# Designing a nanobody against a putative quinol monooxygenase

The target is a putative quinol monooxygenase from *Pseudonocardia* sp.: MFDSPTPPTLLAKLTALPGKDNEVAALLAELAQEVRAEPGNVVFTVHRLRDDQNVFLVYEVYEDEHAFRAHMSTTHGLTFNERIETLVEGGASQLTWLTSNDT

The starting nanobody, numbered sequentially along its chain: QVQLVESGGGSVQAGGSLRLSCAASGNTSSIMSVGWFRQAPGKEREGVAALRTRSGRTYYADSVKGRFTVSLDNAKNTVYLQMNSLKPEDTALYYCAAAIYQVFLDKLREDEFDYWGQGTQVTVSA

In silico complex, binder last:
Amino acid sequence: MFDSPTPPTLLAKLTALPGKDNEVAALLAELAQEVRAEPGNVVFTVHRLRDDQNVFLVYEVYEDEHAFRAHMSTTHGLTFNERIETLVEGGASQLTWLTSNDT
Amino acid sequence: QVQLVESGGGSVQAGGSLRLSCAASGNTSSIMSVGWFRQAPGKEREGVAALRTRSGRTYYADSVKGRFTVSLDNAKNTVYLQMNSLKPEDTALYYCAAAIYQVFLDKLREDEFDYWGQGTQVTVSA
Repeated sequence: MFDSPTPPTLLAKLTALPGKDNEVAALLAELAQEVRAEPGNVVFTVHRLRDDQNVFLVYEVYEDEHAFRAHMSTTHGLTFNERIETLVEGGASQLTWLTSNDT
Repeated sequence: QVQLVESGGGSVQAGGSLRLSCAASGNTSSIMSVGWFRQAPGKEREGVAALRTRSGRTYYADSVKGRFTVSLDNAKNTVYLQMNSLKPEDTALYYCAAAIYQVFLDKLREDEFDYWGQGTQVTVSA
């Protein structure tokens, strides 16, 4: 059922474990290049909190739900998820879904 | 899509054991994480345990650590929650949930799970 009239939009938060922030940063840089090449990715921008370099925020937009599901099944995404499992709190990104406030 | 059906709930005396089952059907290869949630009367639903389907890494809420075990039988597409040393405060409606991505294990959030079962009642009497 297509009841999602807006492009999937989310923030992914990753908090590197002590001493792992540079490794997470490098993995995110590699991932970003691959994700931006996905046909259905519209935005993929990686940021760190100014006051805590262990915390990364990734703003993501996909064309539609199919594009997001394709993103979740990519080899580069699955590999990234395996590599960060021991590098970040909770072993994964924490996802927050967004709705546009722009009319 | 994915359908989840829980079973194995029931009534048991404190100190007893129950095993809950969650049978998955449909596009089960897309499932990356499975979790168990519970909702006691008058309380918000809370995460109890979770398992990542590829790595086998598990999570348990502090209230159930050492008493509950989550496991996966890939051949049957079934996730289990073995509940031992049950207490009256474990009384709740238990839900199985599944996600198409790896969920955050330190704090389970309901909004990370895409598919939900109907729930199965567990009642633990003193």

Every structure and binding outcome here is predicted, and none is measured.

## Round 1: Gln102→Tyr, Asp106→Lys

Does this variant bind better or worse than the starting design? Better; predicted binding improves. The starting nanobody has no reliable placement, but now, in CDR3, Tyr102 rests against target Asn81 and Lys106 forms a salt bridge with target Glu89. Reversing a negative charge near a glutamate plausibly helps, though neither change is tested alone. Both are kept.

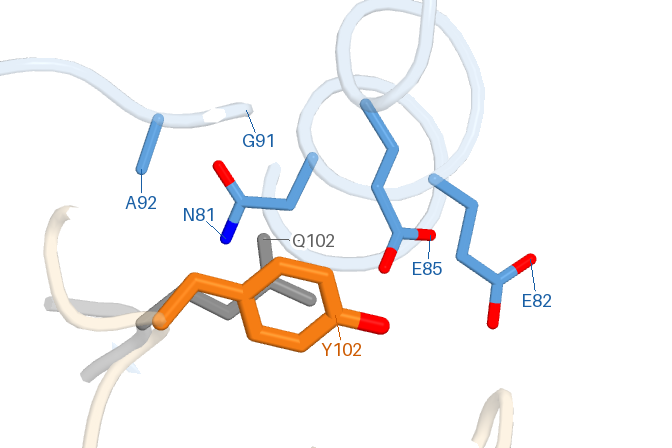
Gln102→Tyr near target Asn81 and Glu85, with the old side chain gray, the new one orange and target residues blue. In every panel, a dashed line is a polar contact in that particular model; the text goes by what most predictions agree on, which may be fewer bonds.

## Round 2: Arg52→Lys, Ile100→Val, Phe104→Ile, Leu105→Arg

Do these changes enhance binding over the best design so far? No, predicted binding falls sharply, with no dependable pose, and they are dropped. Beforehand, Arg52 in CDR2 pairs with target Glu85 and hydrogen-bonds to the backbone of target Gly90 and Gly91. Phe104 and Leu105 meet that same loop, while Ile100 only grazes the target. Lysine may be unable to reproduce arginine's several bonds.

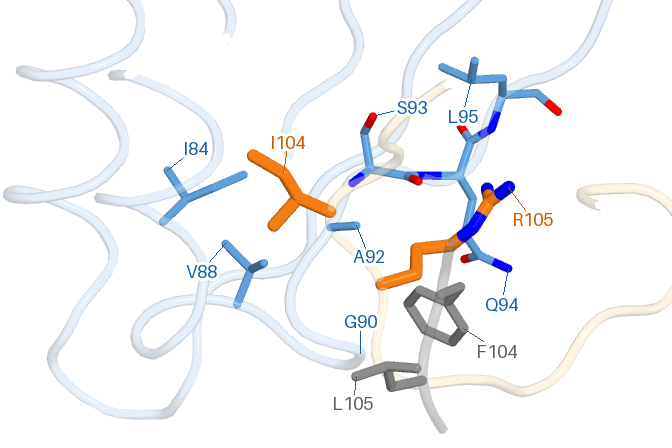
Phe104→Ile and Leu105→Arg, laid onto the earlier pose near target Gly90 and Gln94.

## Round 3: Phe104→Ser, Lys107→Asp, Glu112→Asp, Asp114→His

Is the result a stronger or weaker binder? Stronger, by prediction, and all four CDR3 changes stay. Ser104 retains contact with target Gln94, and His114 newly meets target Phe2. Asp107 and Asp112 make only glancing contact. Elsewhere, Arg57 gains a salt bridge to target Glu85, and Arg109 bonds to the backbone of target Leu95. The small serine may help CDR3 settle against this strand.

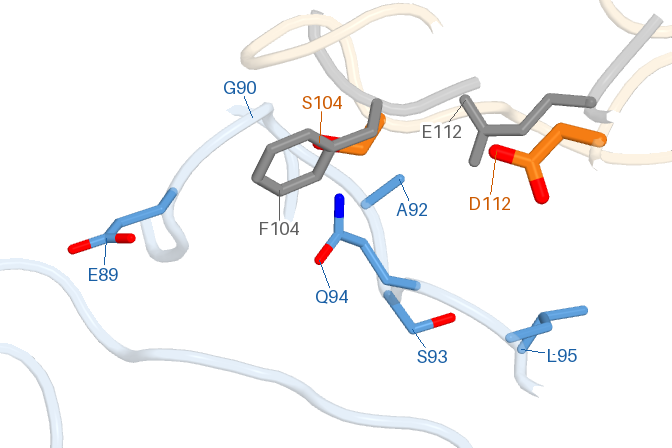
Phe104→Ser and Glu112→Asp near target Gln94 and Leu95.

## Round 4: Ala99→Thr, Asp111→Glu

What is the verdict on this pair? Favorable: stronger predicted binding, so both carry forward. Neither CDR3 position steadily touches the target before or after, suggesting an indirect effect. Tyr59 gains contact with target Gly90 and Tyr101 with target Trp97, while Arg57 loses its salt bridge.

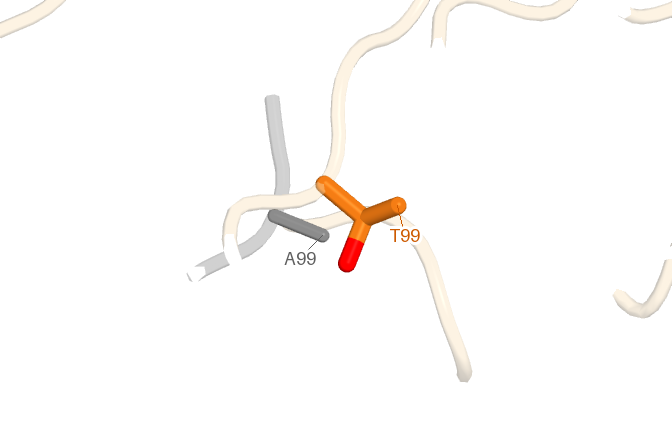
Ala99→Thr, with no target residue close enough to draw.

## Round 5: Arg57→Asn, Tyr102→Lys, Ser104→Gly, Asp107→His

How do these changes affect binding strength? Predicted strength decreases greatly, leaving no credible complex, and they are discarded. In the best design so far, Arg57 and Tyr102 hydrogen-bond to the target helix bearing Asn81 and Glu85, Ser104 pairs backbones with target Ser93, and Asp107 brushes target Gln94. Losing the aromatic ring and loosening the loop with glycine could both contribute.

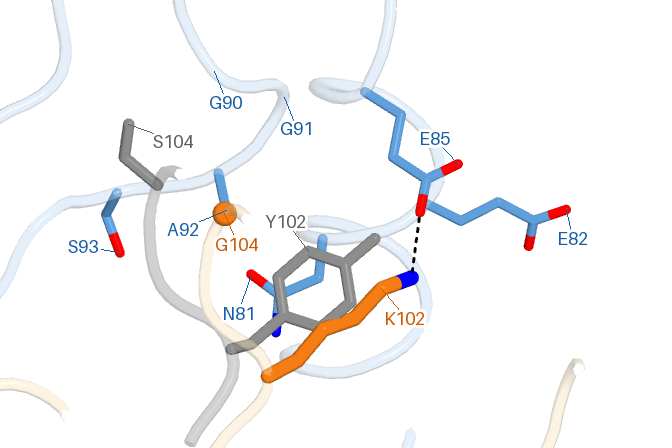
Tyr102→Lys and Ser104→Gly near target Asn81, Glu85 and Ser93.

## Round 6: Tyr102→Asn, Ser104→Phe, Lys106→Arg, Asp107→Lys

Does this variant bind better or worse? Far worse in the prediction; it cannot be placed reliably and is set aside. Arginine keeps the charge that Lys106 offers target Glu89, but asparagine probably cannot span target Asn81, Glu85 and Ala92 as Tyr102 does. Phe104 and Lys107 both appear in an earlier docked design, making them less likely sole causes.

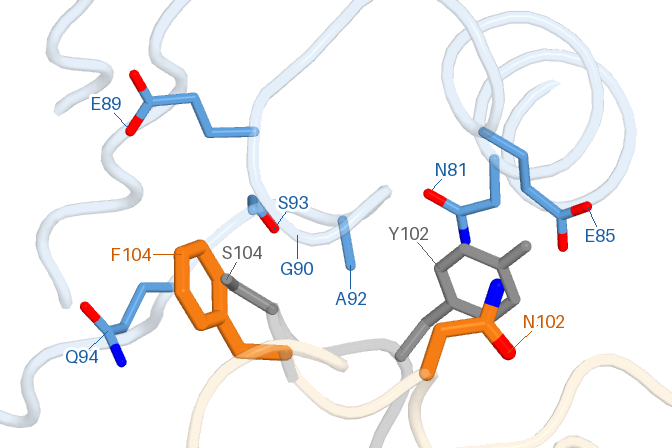
Ser104→Phe and Tyr102→Asn near target Asn81, Gly90 and Gln94.

## Round 7: Arg57→Pro, Ile100→Asn, Tyr101→Ile, Tyr102→Phe

Does this set enhance binding? No, it greatly reduces predicted binding, yields no convincing pose and is rejected. Tyr101 lies against target Met72 and Trp97, a hydrophobic patch that isoleucine may cover poorly; Ile100 only skims its edge. Phe102 lacks a hydroxyl for target Glu85, and proline may distort CDR2 where Arg57 meets that glutamate.

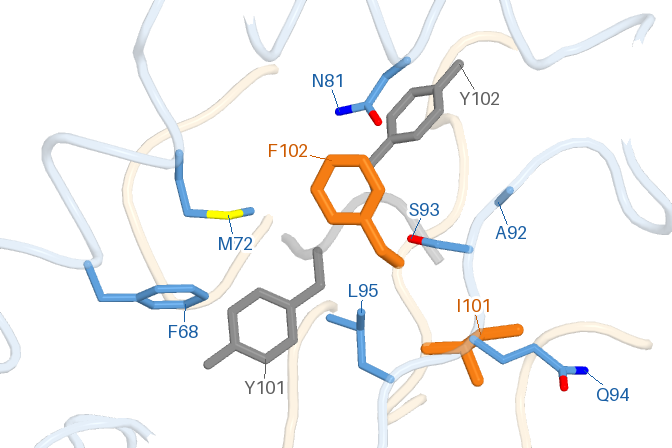
Tyr102→Phe and Tyr101→Ile near target Phe68, Met72 and Asn81.

## Round 8: Arg52→Gly

Would Arg52→Gly make a stronger or weaker binder? Much weaker, as modelled, with no trustworthy placement, so arginine stays. This lone change isolates the residue linking target Glu85 to the backbone of target Gly90 and Gly91. Arginine supplies both charge and several hydrogen-bond donors, and probably anchors CDR2.

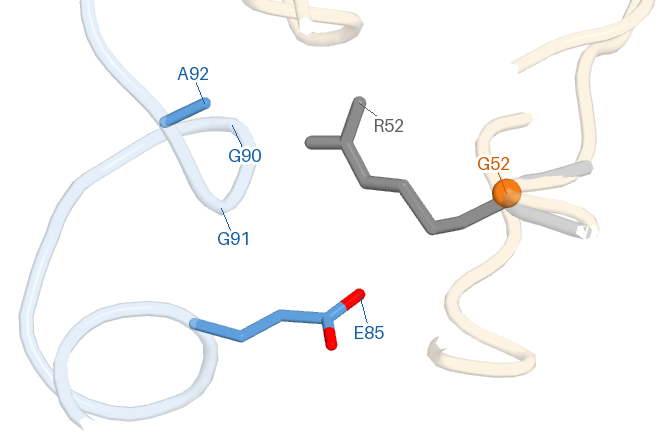
Arg52→Gly, laid onto the earlier pose near target Glu85, Gly90 and Gly91.

## Round 9: Tyr101→Phe, Tyr102→Asn, Ser104→Pro, Arg109→Asp

What is the verdict here? Unfavorable: far weaker predicted binding and no settled pose, so none is kept. Both tyrosines contact the target, and Arg109 lies along target Gln94 and Leu95, which short, acidic aspartate may not reach. Proline lacks an amide hydrogen and could break the backbone pairing with target Ser93. The effects cannot be separated.

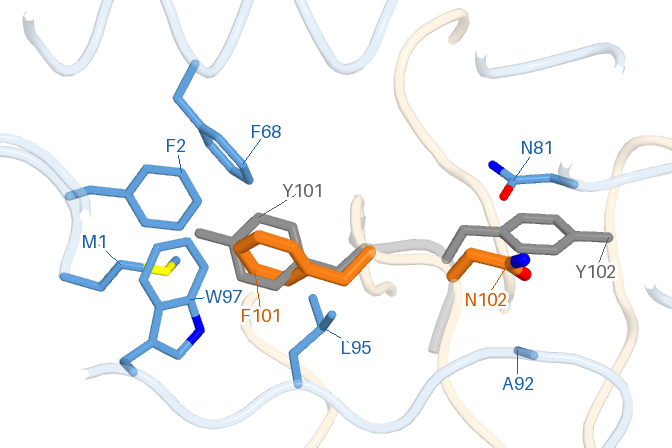
Tyr101→Phe and Tyr102→Asn near target Asn81, Leu95 and Trp97.

## Round 10: Arg54→Glu, Lys106→Tyr

What does this pair do to binding strength? Computed strength drops steeply, docking becomes uncertain, and the pair is dropped. Arg54 and Lys106 form salt bridges with target Glu82 and Glu89, respectively. Both positive charges disappear, and Glu54 probably repels this acidic surface.

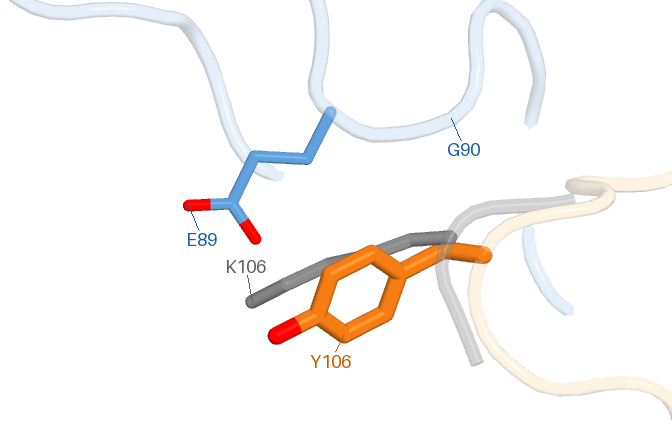
Lys106→Tyr near target Glu89 and Gly90.

## Round 11: Arg57→His, Tyr102→Val

Is binding better or worse with these changes? Much worse, by prediction, and neither is retained. His57 still touches target Glu85 and Val102 target Asn81, but the hydrogen bonds at both positions vanish. Tyr59 and Val103 also lose contacts, suggesting that the shorter side chains disturb the wider fit.

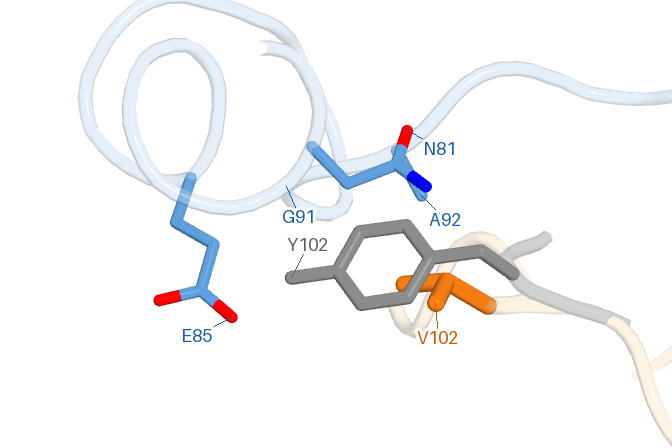
Tyr102→Val near target Asn81 and Glu85.

## Round 12: Met32→Lys

Does Met32→Lys enhance binding? Yes, it enhances predicted binding and is kept. This CDR1 position has no steady target contact either way, and Tyr59 loses a hydrogen bond to target Gly90, so contacts do not explain the gain. Longer-range attraction to the acidic site is one possibility.

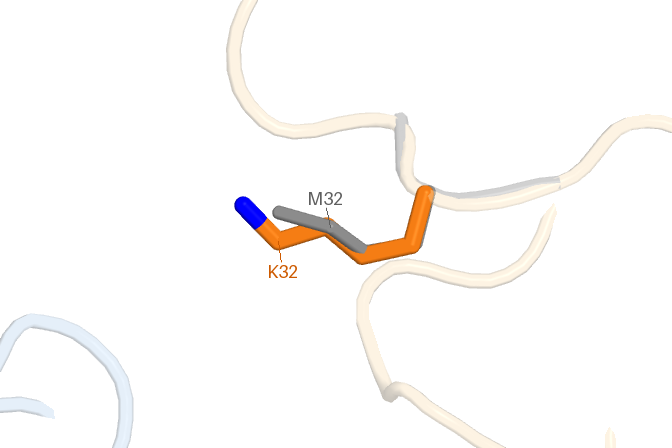
Met32→Lys, with no target residue near enough to show.

## Round 13: Tyr102→Phe, Ser104→Phe

Do two phenylalanines make a stronger or weaker binder? Far weaker in the model, so both are discarded. Phe102 keeps contact with target Asn81 and adds target Leu78. Phe104 still meets target Gly90 and Gln94 but loses serine's hydrogen bonds to the backbone of target Glu89 and Ser93. Hydrophobic bulk seems a poor substitute for that polar fit.

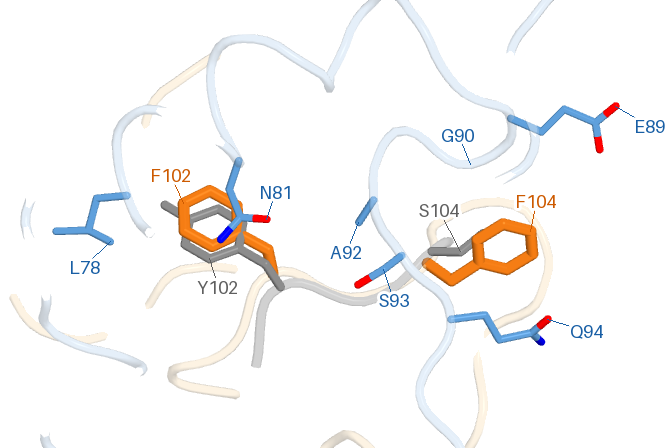
Ser104→Phe and Tyr102→Phe near target Leu78, Asn81 and Ser93.

## Round 14: Ser55→Lys, Leu105→Asn

What is the verdict on these two? Unfavorable: much weaker predicted binding, and neither stays. Ser55 hydrogen-bonds to target Glu85, and Leu105 pairs backbones with target Gly90. The variant sits differently, with Lys55 lacking a steady partner and Asn105 against target Thr96 and Trp97. Added positive charge is apparently no guarantee of a gain.

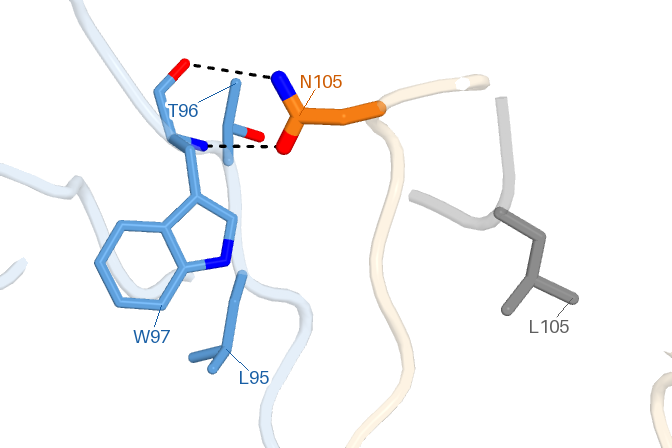
Leu105→Asn near target Thr96 and Trp97, with the earlier binder laid onto the variant's pose.

## Round 15: Ser55→Gly, Asp112→Thr

How does binding strength respond? It is predicted to decrease sharply, and the pair is rejected. The nanobody shifts: Gly55 has no bond to target Glu85, and Thr112 meets target Trp97, whereas Asp112 grazes target Leu95. Both variants lacking Ser55 change pose, suggesting that its hydroxyl helps orient CDR2, though neither isolates it.

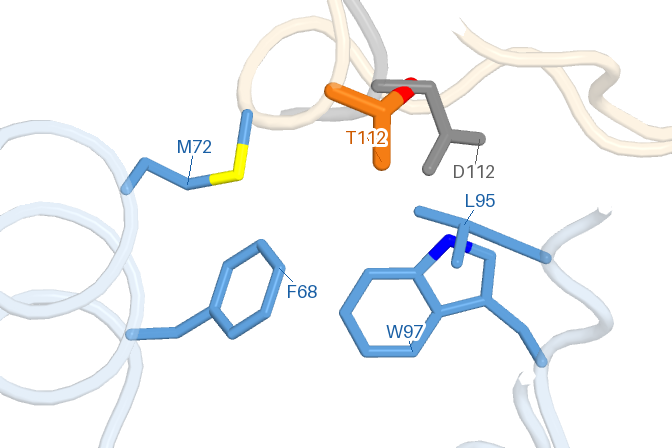
Asp112→Thr near target Leu95 and Trp97, with the earlier binder laid onto the variant's pose.

## Round 16: Arg52→Lys, Tyr59→Asn

Does this variant bind better or worse? Far worse, as computed; it finds no reliable pose and is dropped. Lysine preserves the charge facing target Glu85 but probably not arginine's simultaneous backbone bonds. Removing the Tyr59 ring from target Gly90 may also matter.

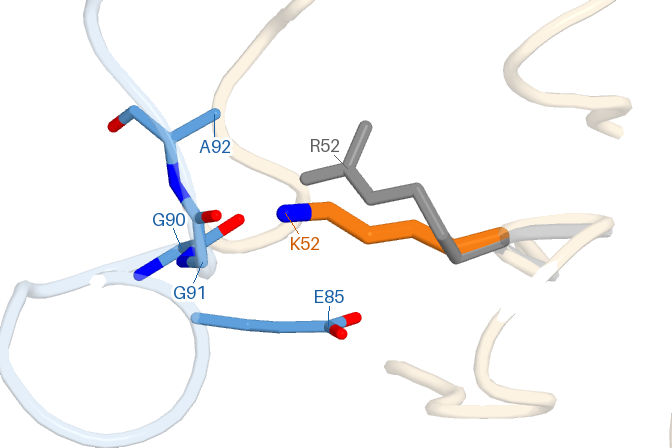
Arg52→Lys, laid onto the earlier pose near target Glu85, Gly90 and Gly91.

## Round 17: Tyr59→Trp, Ile100→Asp, Leu105→Ile, Lys106→Tyr

Does this combination enhance binding? No, predicted binding falls heavily, with no clear placement, and it is discarded. Tyr59, Leu105 and Lys106 all meet the target's Glu89–Gly90 loop, which larger rings might crowd. Ile100 has no steady contact, but adding aspartate while removing lysine may weaken attraction to the acidic site.

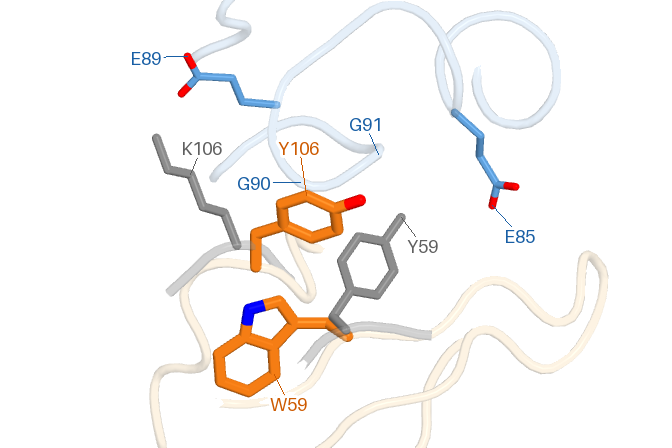
Lys106→Tyr and Tyr59→Trp near target Glu89 and Gly90.

## What this target wants from a binder

The best design combines rounds 1, 3, 4 and 12 and is predicted to bind far better than the start: QVQLVESGGGSVQAGGSLRLSCAASGNTSSIKSVGWFRQAPGKEREGVAALRTRSGRTYYADSVKGRFTVSLDNAKNTVYLQMNSLKPEDTALYYCAATIYYVSLKDLREEDFHYWGQGTQVTVSA

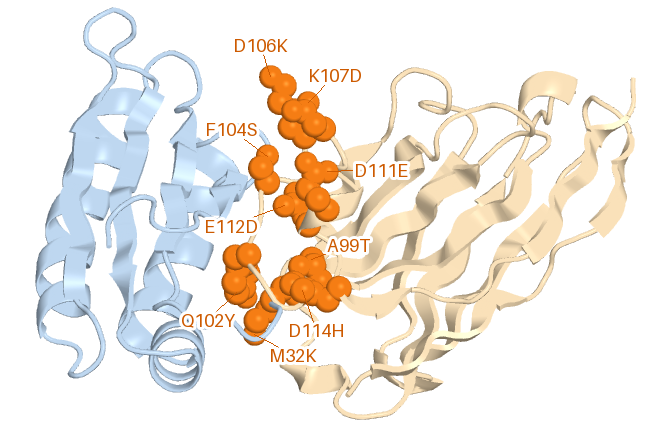
The final complex, with the target pale blue, the binder pale orange and side chains that differ from the start as orange spheres.

The predictions favor positive and hydrogen-bonding groups facing the target's glutamates. Arg52 has the clearest support, bridging target Glu85 and the neighboring glycine loop. Combined changes also support Arg54 at target Glu82, Ser55 and Arg57 at target Glu85, and Lys106 at target Glu89. Lys32 helps without steady contact.

In CDR3, they favor Tyr101 on the target's hydrophobic Phe68, Met72, Leu95 and Trp97, Tyr102 against target Asn81, and a small, polar Ser104. The backbones of Ser104 and Leu105 pair with the target loop, while Arg109 follows the adjoining strand.

They disfavor removing Arg52 and, on the less certain evidence of grouped changes, replacing Ser55 or Tyr102, putting bulk or proline at binder position 104, or stripping positive charge from the interface.